User: How can a binder cover scattered greasy side chains while also satisfying the serines, charges and exposed backbone between them? That is the problem at this site on an Lcl C-terminal domain-containing protein from a Gammaproteobacteria bacterium.

Target: MNLFRCFFIILLGSVAGANSPAVMAQSCNSKILTTSPTQRFHDNQDGSITDQQTGLQWSRCSLGQHWNDNTCQNEARALPYVIVALVAKEGWRLPSISELSSLVELRCSNPAINNKIFPATASAVYWTATRFISRDGYFWQVHFLHGEAIPEKADSVAYVRWVRDP

Starting minibinder, 73 residues: DEDEDEDEDEDEEEKEQLKRVLSRMLRRIGILREMLKEPDDDSDPNSSYRDKQLKMLIRQLEEIIQEIEAMLQ

The two are predicted to dock like this:
Amino acid sequence: MNLFRCFFIILLGSVAGANSPAVMAQSCNSKILTTSPTQRFHDNQDGSITDQQTGLQWSRCSLGQHWNDNTCQNEARALPYVIVALVAKEGWRLPSISELSSLVELRCSNPAINNKIFPATASAVYWTATRFISRDGYFWQVHFLHGEAIPEKADSVAYVRWVRDP
Amino acid sequence: DEDEDEDEDEDEEEKEQLKRVLSRMLRRIGILREMLKEPDDDSDPNSSYRDKQLKMLIRQLEEIIQEIEAMLQ
């Protein structure tokens, strides 16, 4: 009786946890003006995109993924800030808070980004290089569930979208 | 009549969703405005560029807030 009760409770808990929360589809309100229309971006056809509004070049995939077959493959990696600095590729950098916030699609959530341009973006926090000046050891992040700017400790983990200058 | 009841419930749910979107956007614009008040980072020669980008984002938010407020009238 006890073994079956523990087994059933574990299975029920696992099934309940597995069924609901993982991934809802992106939700966009077409009645709200887009801030990141697809035509704003030029596809460089090498896994990078040029934002024609700013001239900045962005990786289409998050750190840990790679561009292949017109999609971002593998899992994105969430890393502490100091590790991100160690794995930065030559010519690529973390964006500032204003640069990364400029990619937020205000009419969408889960994620709050144009997912035709930036497929497989995590609905989670992404690092910026901008220090939160009011508190040492904190940096600004963008949380792409709704596109909110959040200050967070550098030893927390967050995802990365690389940017580079033209 | 049941379709009307369902339509009325859907309208109320859509309005509640728009109110939540509005609340989030008002908080975001407040955060961006506070960032404009923060002193520049010593290491950033592009503080003028940062301020221009923040002001542009704030203006986009203001426009969308006005749209949502109009939808809620």
């Amino acid at each position: 009786m006890n073994l079956f009760r523990c087994f059933f409770i574990i299975l029920l808990g696992s099934v309940a946890g597995a069924n609901s929360p993982a991934v809802m589809a992106q939700s966009c309100n077409s009645k709200i003006l887009t801030t990141s229309p697809t035509q704003r971006f030029h596809d460089n056809q090498d896994g990078s995109i040029t934002d024609q509004q700013t001239g900045l070049q962005w990786s289409r995939c998050s750190l840990g993924q790679h561009w292949n077959d017109n999609t971002c493959q593998n899992e994105a990696r969430a890393l502490p800030y100091v590790i991100v600095a160690l794995v930065a590729k030559e010519g690529w950098r973390l964006p500032s808070i204003s640069e990364l916030s400029s990619l937020v699609e205000l009419r969408c959530s889960n994620p709050a980004i144009n997912n035709k341009i930036f497929p497989a973006t995590a609905s989670a926090v992404y690092w910026t290089a901008t220090r939160f000046i009011s508190r040492d050891g904190y940096f600004w992040q963008v949380h792409f569930l709704h596109g909110e700017a959040i200050p967070e400790k550098a030893d927390s983990v967050a995802y990365v979208r690389w940017v580079r200058d033209p | 009549d049941e379709d009307e009841d369902e339509d009325e419930d859907e309208d109320e749910e859509e309005k509640e969703q728009l109110k939540r979107v509005l609340s989030r956007m008002l908080r975001r614009i407040g955060i961006l405005r506070e960032m404009l008040k923060e002193p520049d980072d010593d290491s950033d020669p592009n503080s003028s560029y940062r301020d221009k980008q923040l002001k542009m984002l704030i203006r986009q938010l203001e426009e969308i807030i006005q749209e949502i407020e109009a939808m809620l009238q």

Advisor: It needs close nonpolar packing alongside well-placed polar partners, here supplied mainly by two helices. All structures and binding changes discussed are computed, not measured. Each step makes swaps in the binder and is compared with the reference, the best design so far.

User: Binder Arg24 hydrogen-bonds to target His146, and Asp41 pairs with target Arg131. With tyrosine in place of Arg24 and asparagine in place of Asp41, do we lose affinity?

Advisor: Yes, predicted affinity falls. No reliable bound structure emerges, so blaming the loss of those polar links is only an inference.

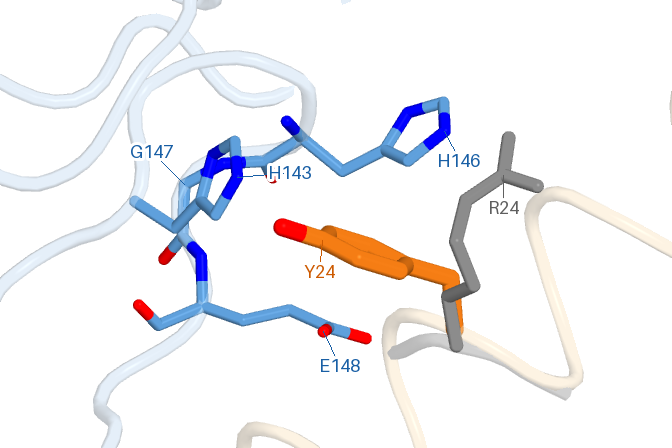
Tyrosine (orange) in place of Arg24 (gray), overlaid on the earlier pose near target His146 and Glu148 (blue). These views use one predicted model apiece and draw its polar contacts as dashes; the text counts only contacts that most of the models share.

User: Binder Arg27 pairs with target Glu148, while Leu54 and Leu57 cover target Ser98, Ser101 and Ser102. True or false: glutamine in place of Arg27, isoleucine in place of Leu54 and lysine in place of Leu57 would favor binding.

Advisor: False; they are predicted to disfavor it. The binder's placement is uncertain, but burying lysine's charge against the serines could be costly.

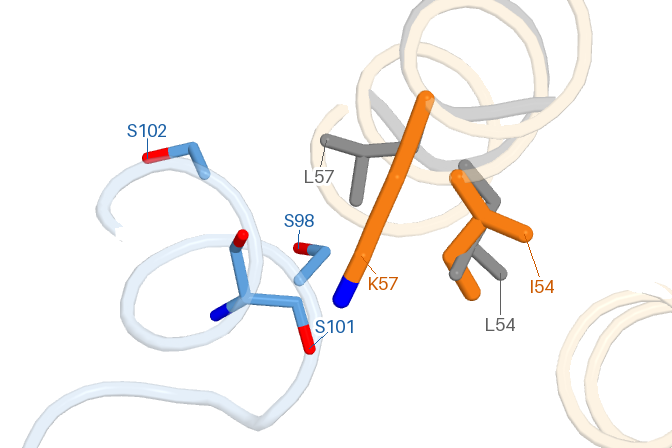
Lysine in place of Leu57 and isoleucine in place of Leu54, overlaid on the earlier pose near target Ser98, Ser101 and Ser102.

User: Binder Arg28 touches target Leu106 and bonds to the target's His146 backbone; Met35 meets target Ile97 and Trp140. Evaluate isoleucine in place of Arg28 with glutamine in place of Met35: better, worse or equivalent?

Advisor: A worse binder is predicted, with no dependable pose. Isoleucine's side chain cannot hydrogen-bond, and glutamine suits a greasy patch poorly; either could matter.

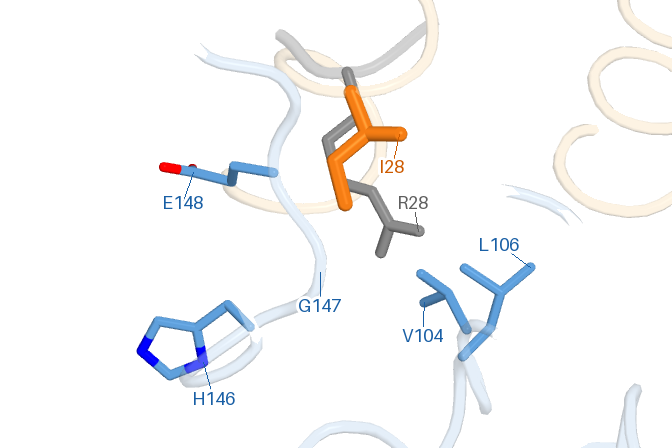
Isoleucine in place of Arg28, overlaid on the earlier pose near target Leu106 and His146.

User: Binder Val21 has no steady partner, Ile64 touches target Ile32 and Leu106, and Glu67 bonds to the target's Leu33 backbone. Would one anticipate weaker binding with histidine in place of Val21, valine in place of Ile64 and asparagine in place of Glu67?

Advisor: No, far better binding is predicted, and this becomes the reference. His21 meets target Ile32 and hydrogen-bonds to the target's Leu106 backbone. Val64 retains target Leu106, Asn67 keeps the backbone bond while packing against target Leu33, and binder Glu38 reaches target Ile133. The new anchor at position 21 is a plausible cause, though no swap is isolated.

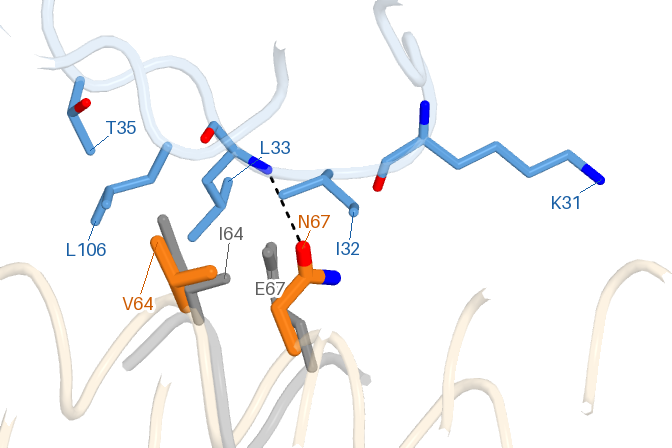
Valine in place of Ile64 and asparagine in place of Glu67, near target Ile32, Leu33 and Leu106.

User: Binder Leu18 grazes target Asn29 and Ile32, Leu57 covers the three serines, and Glu63 brushes target Leu33. Would lysine in place of Leu18, isoleucine in place of Leu57 and proline in place of Glu63 improve our hit?

Advisor: No, a large predicted setback, without a trustworthy complex. Proline lacks the backbone NH a helix uses, so it may distort the second helix.

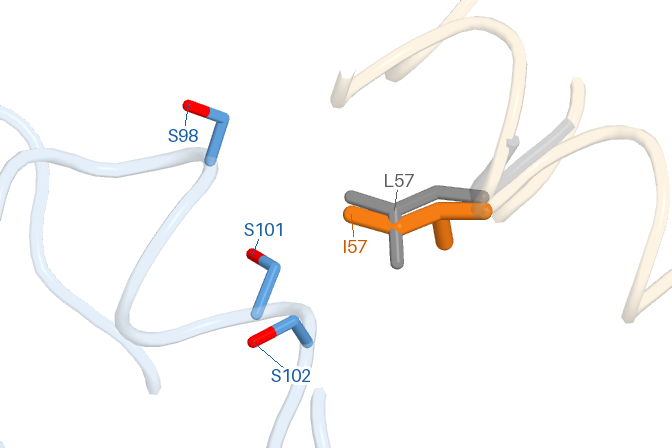
Isoleucine in place of Leu57, near target Ser98, Ser101 and Ser102.

User: Binder Glu38 touches target Ile133, binder Gln53 meets target Ser98 and Glu99, and Asn67 bonds to target Leu33. With glycine in place of Glu38, arginine in place of Gln53 and phenylalanine in place of Asn67, do we lose affinity?

Advisor: Yes, computed affinity falls. Arg53 adds a salt bridge to target Glu99, but Gly38 loses contact, and Phe67 rests on target Lys31 and Ile32 without the backbone bond. Losing that bond may outweigh the new charge pair.

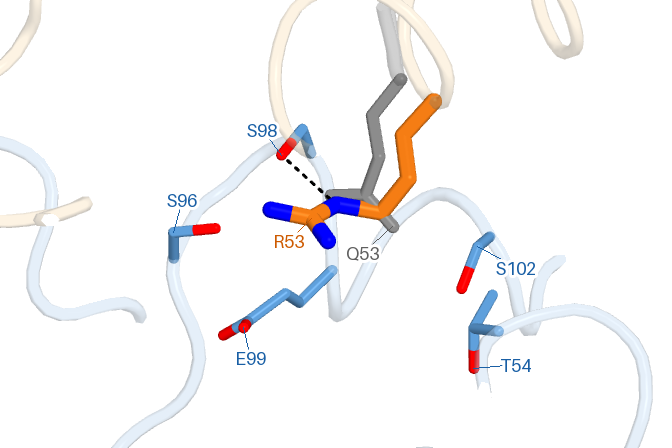
Arginine in place of binder Gln53, near target Ser98 and Glu99.

User: Binder Arg27 pairs with target Glu148, and Leu54 and Leu57 lie on the serines. True or false: glutamine in place of Arg27, histidine in place of Leu54 and methionine in place of Leu57 would favor binding.

Advisor: False; modelled binding is far weaker. His54 hydrogen-bonds to target Ser98 and Met57 still covers the serines, but the salt bridge goes and binder Arg28 leaves target Leu106. Other contacts fade too, suggesting a disturbed fit.

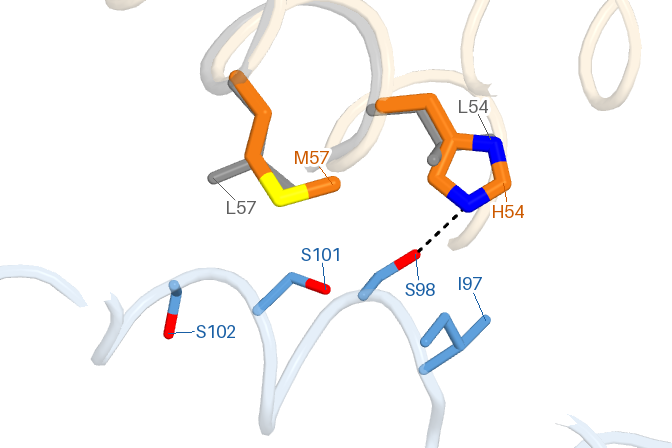
Methionine in place of Leu57 and histidine in place of Leu54, near target Ser98, Ser101 and Ser102.

User: In the reference, His21 and Arg28 bond to the target backbone at Leu106 and Gly147 respectively, and Glu38 touches target Ile133. How would you rate glutamine in place of His21, histidine in place of Arg28 and lysine in place of Glu38?

Advisor: About equivalent in the predictions, so the reference stays. Gln21 and His28 preserve both backbone bonds, which may explain the tolerance. Lys38 has no steady partner, suggesting that loop contact is dispensable.

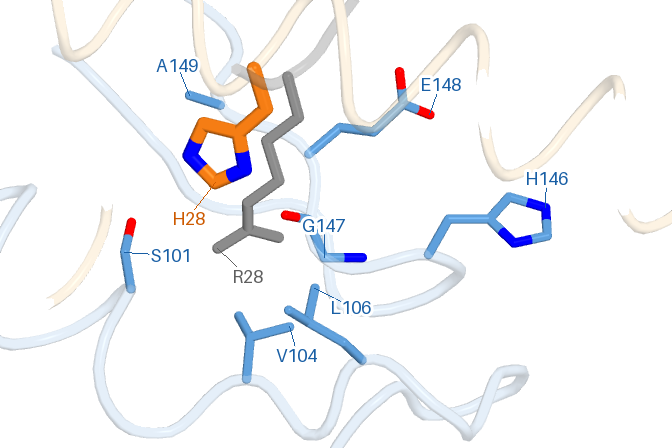
Histidine in place of Arg28, near target Leu106 and Gly147.

User: Binder Arg27 pairs with target Glu148, and Tyr49 leans on target Glu99. Would one anticipate weaker binding with lysine in place of Arg27 and arginine in place of Tyr49?

Advisor: No, comparable binding is expected, and neither swap is kept. Lys27 loses the bridge, while Arg49 pairs with target Glu99 and Asp165 but approaches the like charge of target Arg93. Gains and costs may cancel.

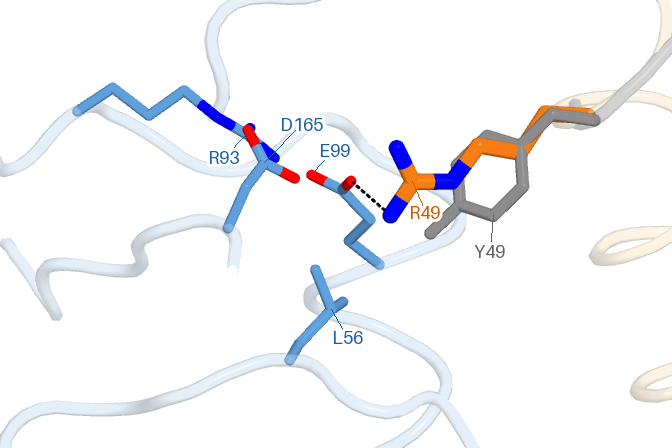
Arginine in place of Tyr49, near target Arg93, Glu99 and Asp165.

User: Binder Arg24 bonds to target His146, Tyr49 touches target Glu99, and binder Gln53 bonds to target Ser98. Would glutamine in place of Arg24, histidine in place of Tyr49 and tyrosine in place of Gln53 improve our hit?

Advisor: No, a predicted setback. Gln24 still touches target His146, His49 loses contact, and Tyr53 lies across target Thr54, Ser98 and Glu99. Both hydrogen bonds vanish, while one appears from binder Ser43 to target Arg131. Which change matters is unclear.

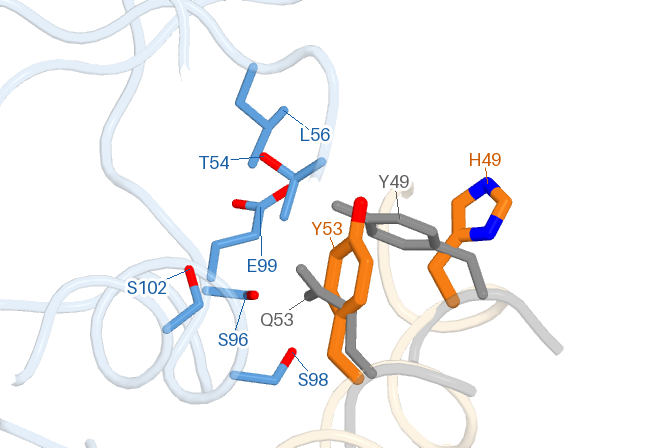
Tyrosine in place of binder Gln53 and histidine in place of Tyr49, near target Thr54, Ser98 and Glu99.

User: Binder Leu18 skims target Asn29 and Ile32, and Met35 sits against target Ile97 and Trp140. With isoleucine in place of both Leu18 and Met35, do we lose affinity?

Advisor: Yes, predicted affinity drops. Ile35 keeps both partners, Ile18 only grazes target Asn29, and binder Gln60 leaves target Thr35. These small changes do not clearly explain the result.

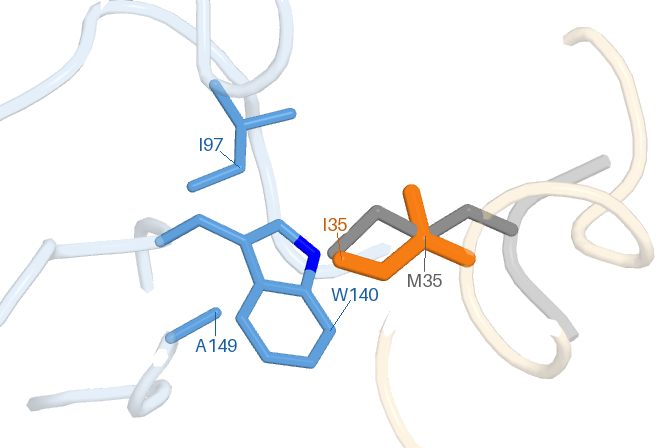
Isoleucine in place of Met35, near target Ile97 and Trp140.

User: Binder Glu14, Arg24 and Arg27 make polar links to target Lys31, His146 and Glu148 respectively. True or false: tyrosine in place of Glu14, isoleucine in place of Arg24 and tyrosine in place of Arg27 would favor binding.

Advisor: False; they are computed to disfavor it strongly. Tyr14 bonds to target Asn29, Ile24 merely rests on target His146, and Tyr27 hardly reaches target Glu148. Removing two salt bridges and a hydrogen bond together probably loosens the first helix's hold.

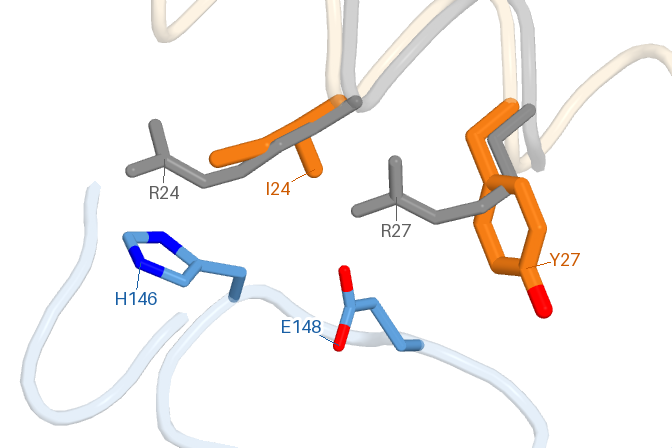
Isoleucine in place of Arg24 and tyrosine in place of Arg27, near target His146 and Glu148.

User: Binder Arg24, Met56 and Val64 contact target His146, Gln53 and Leu106 respectively. Evaluate glutamate in place of Arg24, leucine in place of Met56 and tryptophan in place of Val64.

Advisor: A far worse binder is predicted, and its position is unresolved. Glutamate may repel nearby target Glu148, and tryptophan may be too bulky for valine's space.

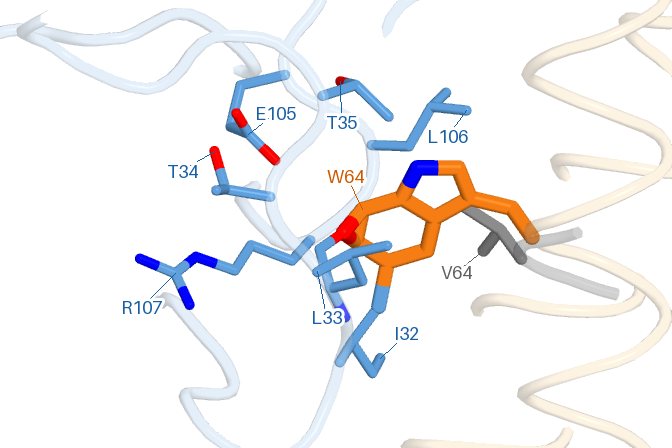
Tryptophan in place of Val64, near target Ile32 and Leu106.

User: Binder Tyr49 rests against target Glu99, and Leu57 spans the target's serines. Would one anticipate weaker binding with phenylalanine in place of Tyr49 and methionine in place of Leu57?

Advisor: Yes, much weaker binding is expected. Phe49 scarcely reaches target Glu99, and although Met57 keeps the serines, binder Gln53 stops packing against target Ser98 and Glu99. The missing hydroxyl may matter, or methionine's longer chain may shift the helix.

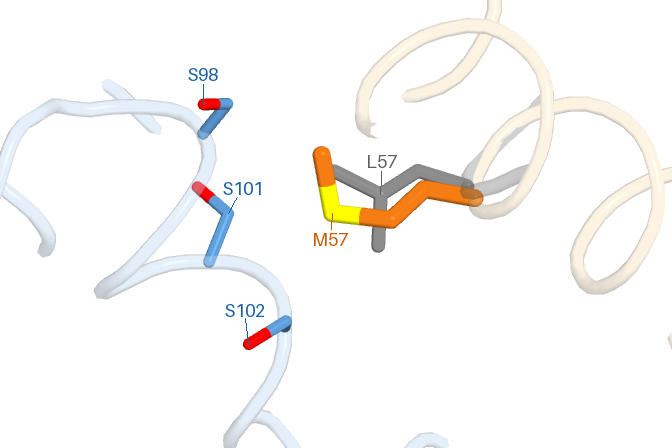
Methionine in place of Leu57, near target Ser98, Ser101 and Ser102.

User: Binder Arg28 lies along target Val104, Leu106 and Gly147, Glu38 touches target Ile133, and Leu57 covers the serines. Would leucine in place of Arg28, isoleucine in place of Glu38 and threonine in place of Leu57 improve our hit?

Advisor: No, a large setback is predicted. There is no reliable pose to inspect, but leucine cannot supply arginine's bond to the backbone, and threonine offers less nonpolar surface; both may contribute.

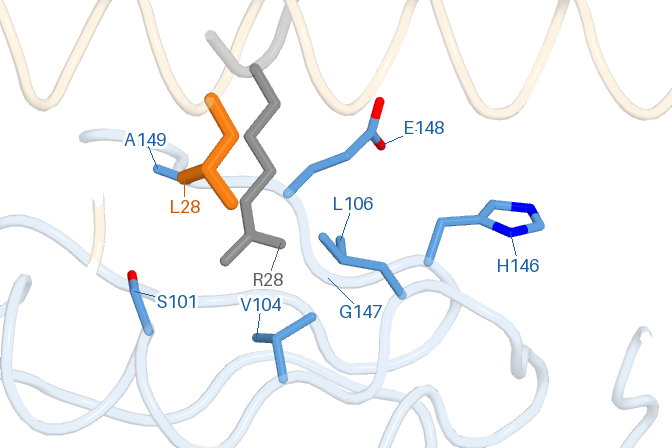
Leucine in place of Arg28, near target Val104, Leu106 and Gly147.

User: Binder Met35 meets target Ile97 and Trp140, Leu57 the serines, and Leu61 target Leu106. With isoleucine in place of Met35, valine in place of Leu57 and isoleucine in place of Leu61, do we lose affinity?

Advisor: No, predicted affinity is about the same, and the reference stays. Ile35 and Ile61 keep their partners, while Val57 gives up only target Ser98. These modest nonpolar replacements apparently preserve enough packing.

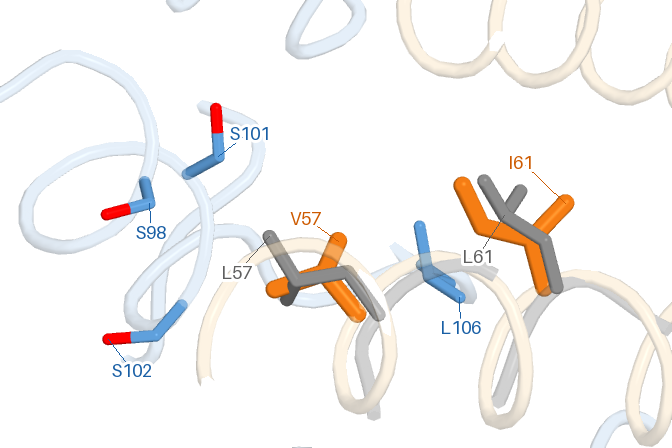
Valine in place of Leu57 and isoleucine in place of Leu61, near target Ser101, Ser102 and Leu106.

User: Binder Leu18 brushes target Asn29 and Ile32, Ser23 has no regular partner, and Arg28 bonds to the target's Gly147 backbone. True or false: tyrosine in place of Leu18, alanine in place of Ser23 and phenylalanine in place of Arg28 would favor binding.

Advisor: False; modelled binding weakens. Tyr18 gains packing and a hydrogen bond to target Asn29, and Ala23 stays unengaged. Phe28 settles on target Ser101 and Ala149 without the backbone bond, the likeliest cost.

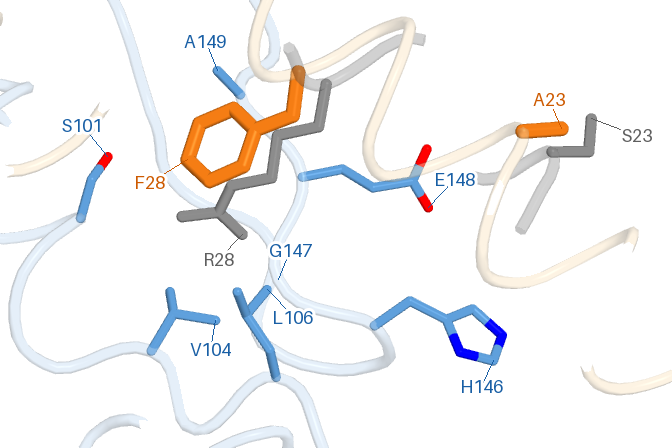
Phenylalanine in place of Arg28 and alanine in place of Ser23, with target Ser101, Gly147 and Ala149.

User: Binder Leu57 covers the serines, Leu61 meets target Leu106, and Ile68 meets target Ile32. Evaluate alanine in place of Leu57, tryptophan in place of Leu61 and tyrosine in place of Ile68.

Advisor: A far worse binder is predicted, with no settled placement. Alanine may leave a gap, while the two large rings may crowd the interface.

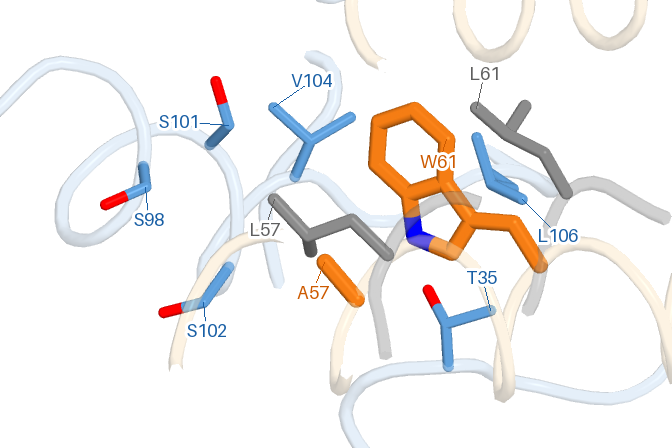
Tryptophan in place of Leu61 and alanine in place of Leu57, near target Ser101, Ser102 and Leu106.

User: Binder Met35 touches target Ile97 and Trp140; binder Gln53 bonds to target Ser98 and touches target Glu99. Would one anticipate weaker binding with leucine in place of Met35 and methionine in place of Gln53?

Advisor: No, better binding is predicted, and both swaps are kept. Leu35 holds the same partners. Met53 gives up the hydrogen bond but extends its packing to target Thr54, and binder Arg24 now touches target Glu148. A closer nonpolar fit may explain the gain, though neither swap can be credited alone.

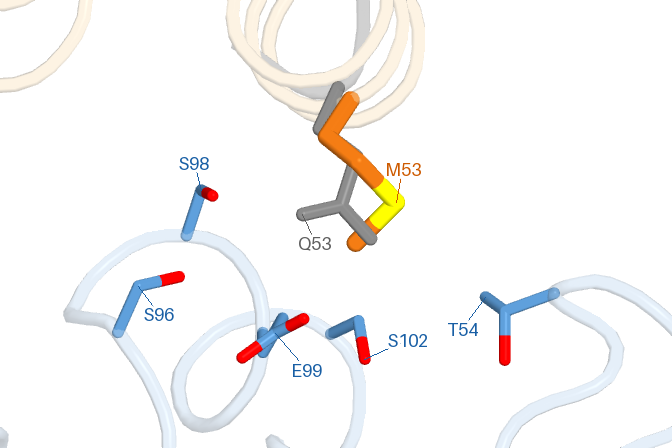
Methionine in place of binder Gln53, near target Thr54, Ser98 and Glu99.

User: Which design is best overall?

Advisor: That last one, carrying His21, Leu35, Met53, Val64 and Asn67, is predicted to bind far better than the start.

Final minibinder: DEDEDEDEDEDEEEKEQLKRHLSRMLRRIGILRELLKEPDDDSDPNSSYRDKMLKMLIRQLEEVIQNIEAMLQ

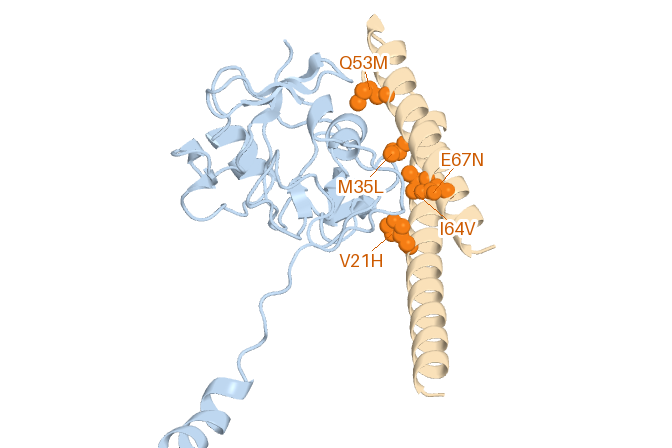
The final complex, with the target pale blue, the binder pale orange and the side chains changed from the start as orange spheres.

User: What does this target want from a binder?

Advisor: The predictions favor hydrogen-bonding side chains at binder positions 21, 28 and 67, reaching the target backbone at Leu106, Gly147 and Leu33. Around these they favor moderately sized nonpolar residues: Leu35 against target Ile97 and Trp140; Met53, Leu54 and Leu57 over the serine-rich patch; Leu61 and Val64 on target Leu106; and Ile68 on target Ile32. At the edges, binder Glu14, Arg24, Arg27 and Tyr49 complement target Lys31, His146, Glu148 and Glu99.

They disfavor designs with a nonpolar residue at binder position 28, tryptophan at 61 or 64, methionine or lysine at 57, proline within the second helix, or several polar links removed together. Because every step combines swaps, these preferences remain inferences.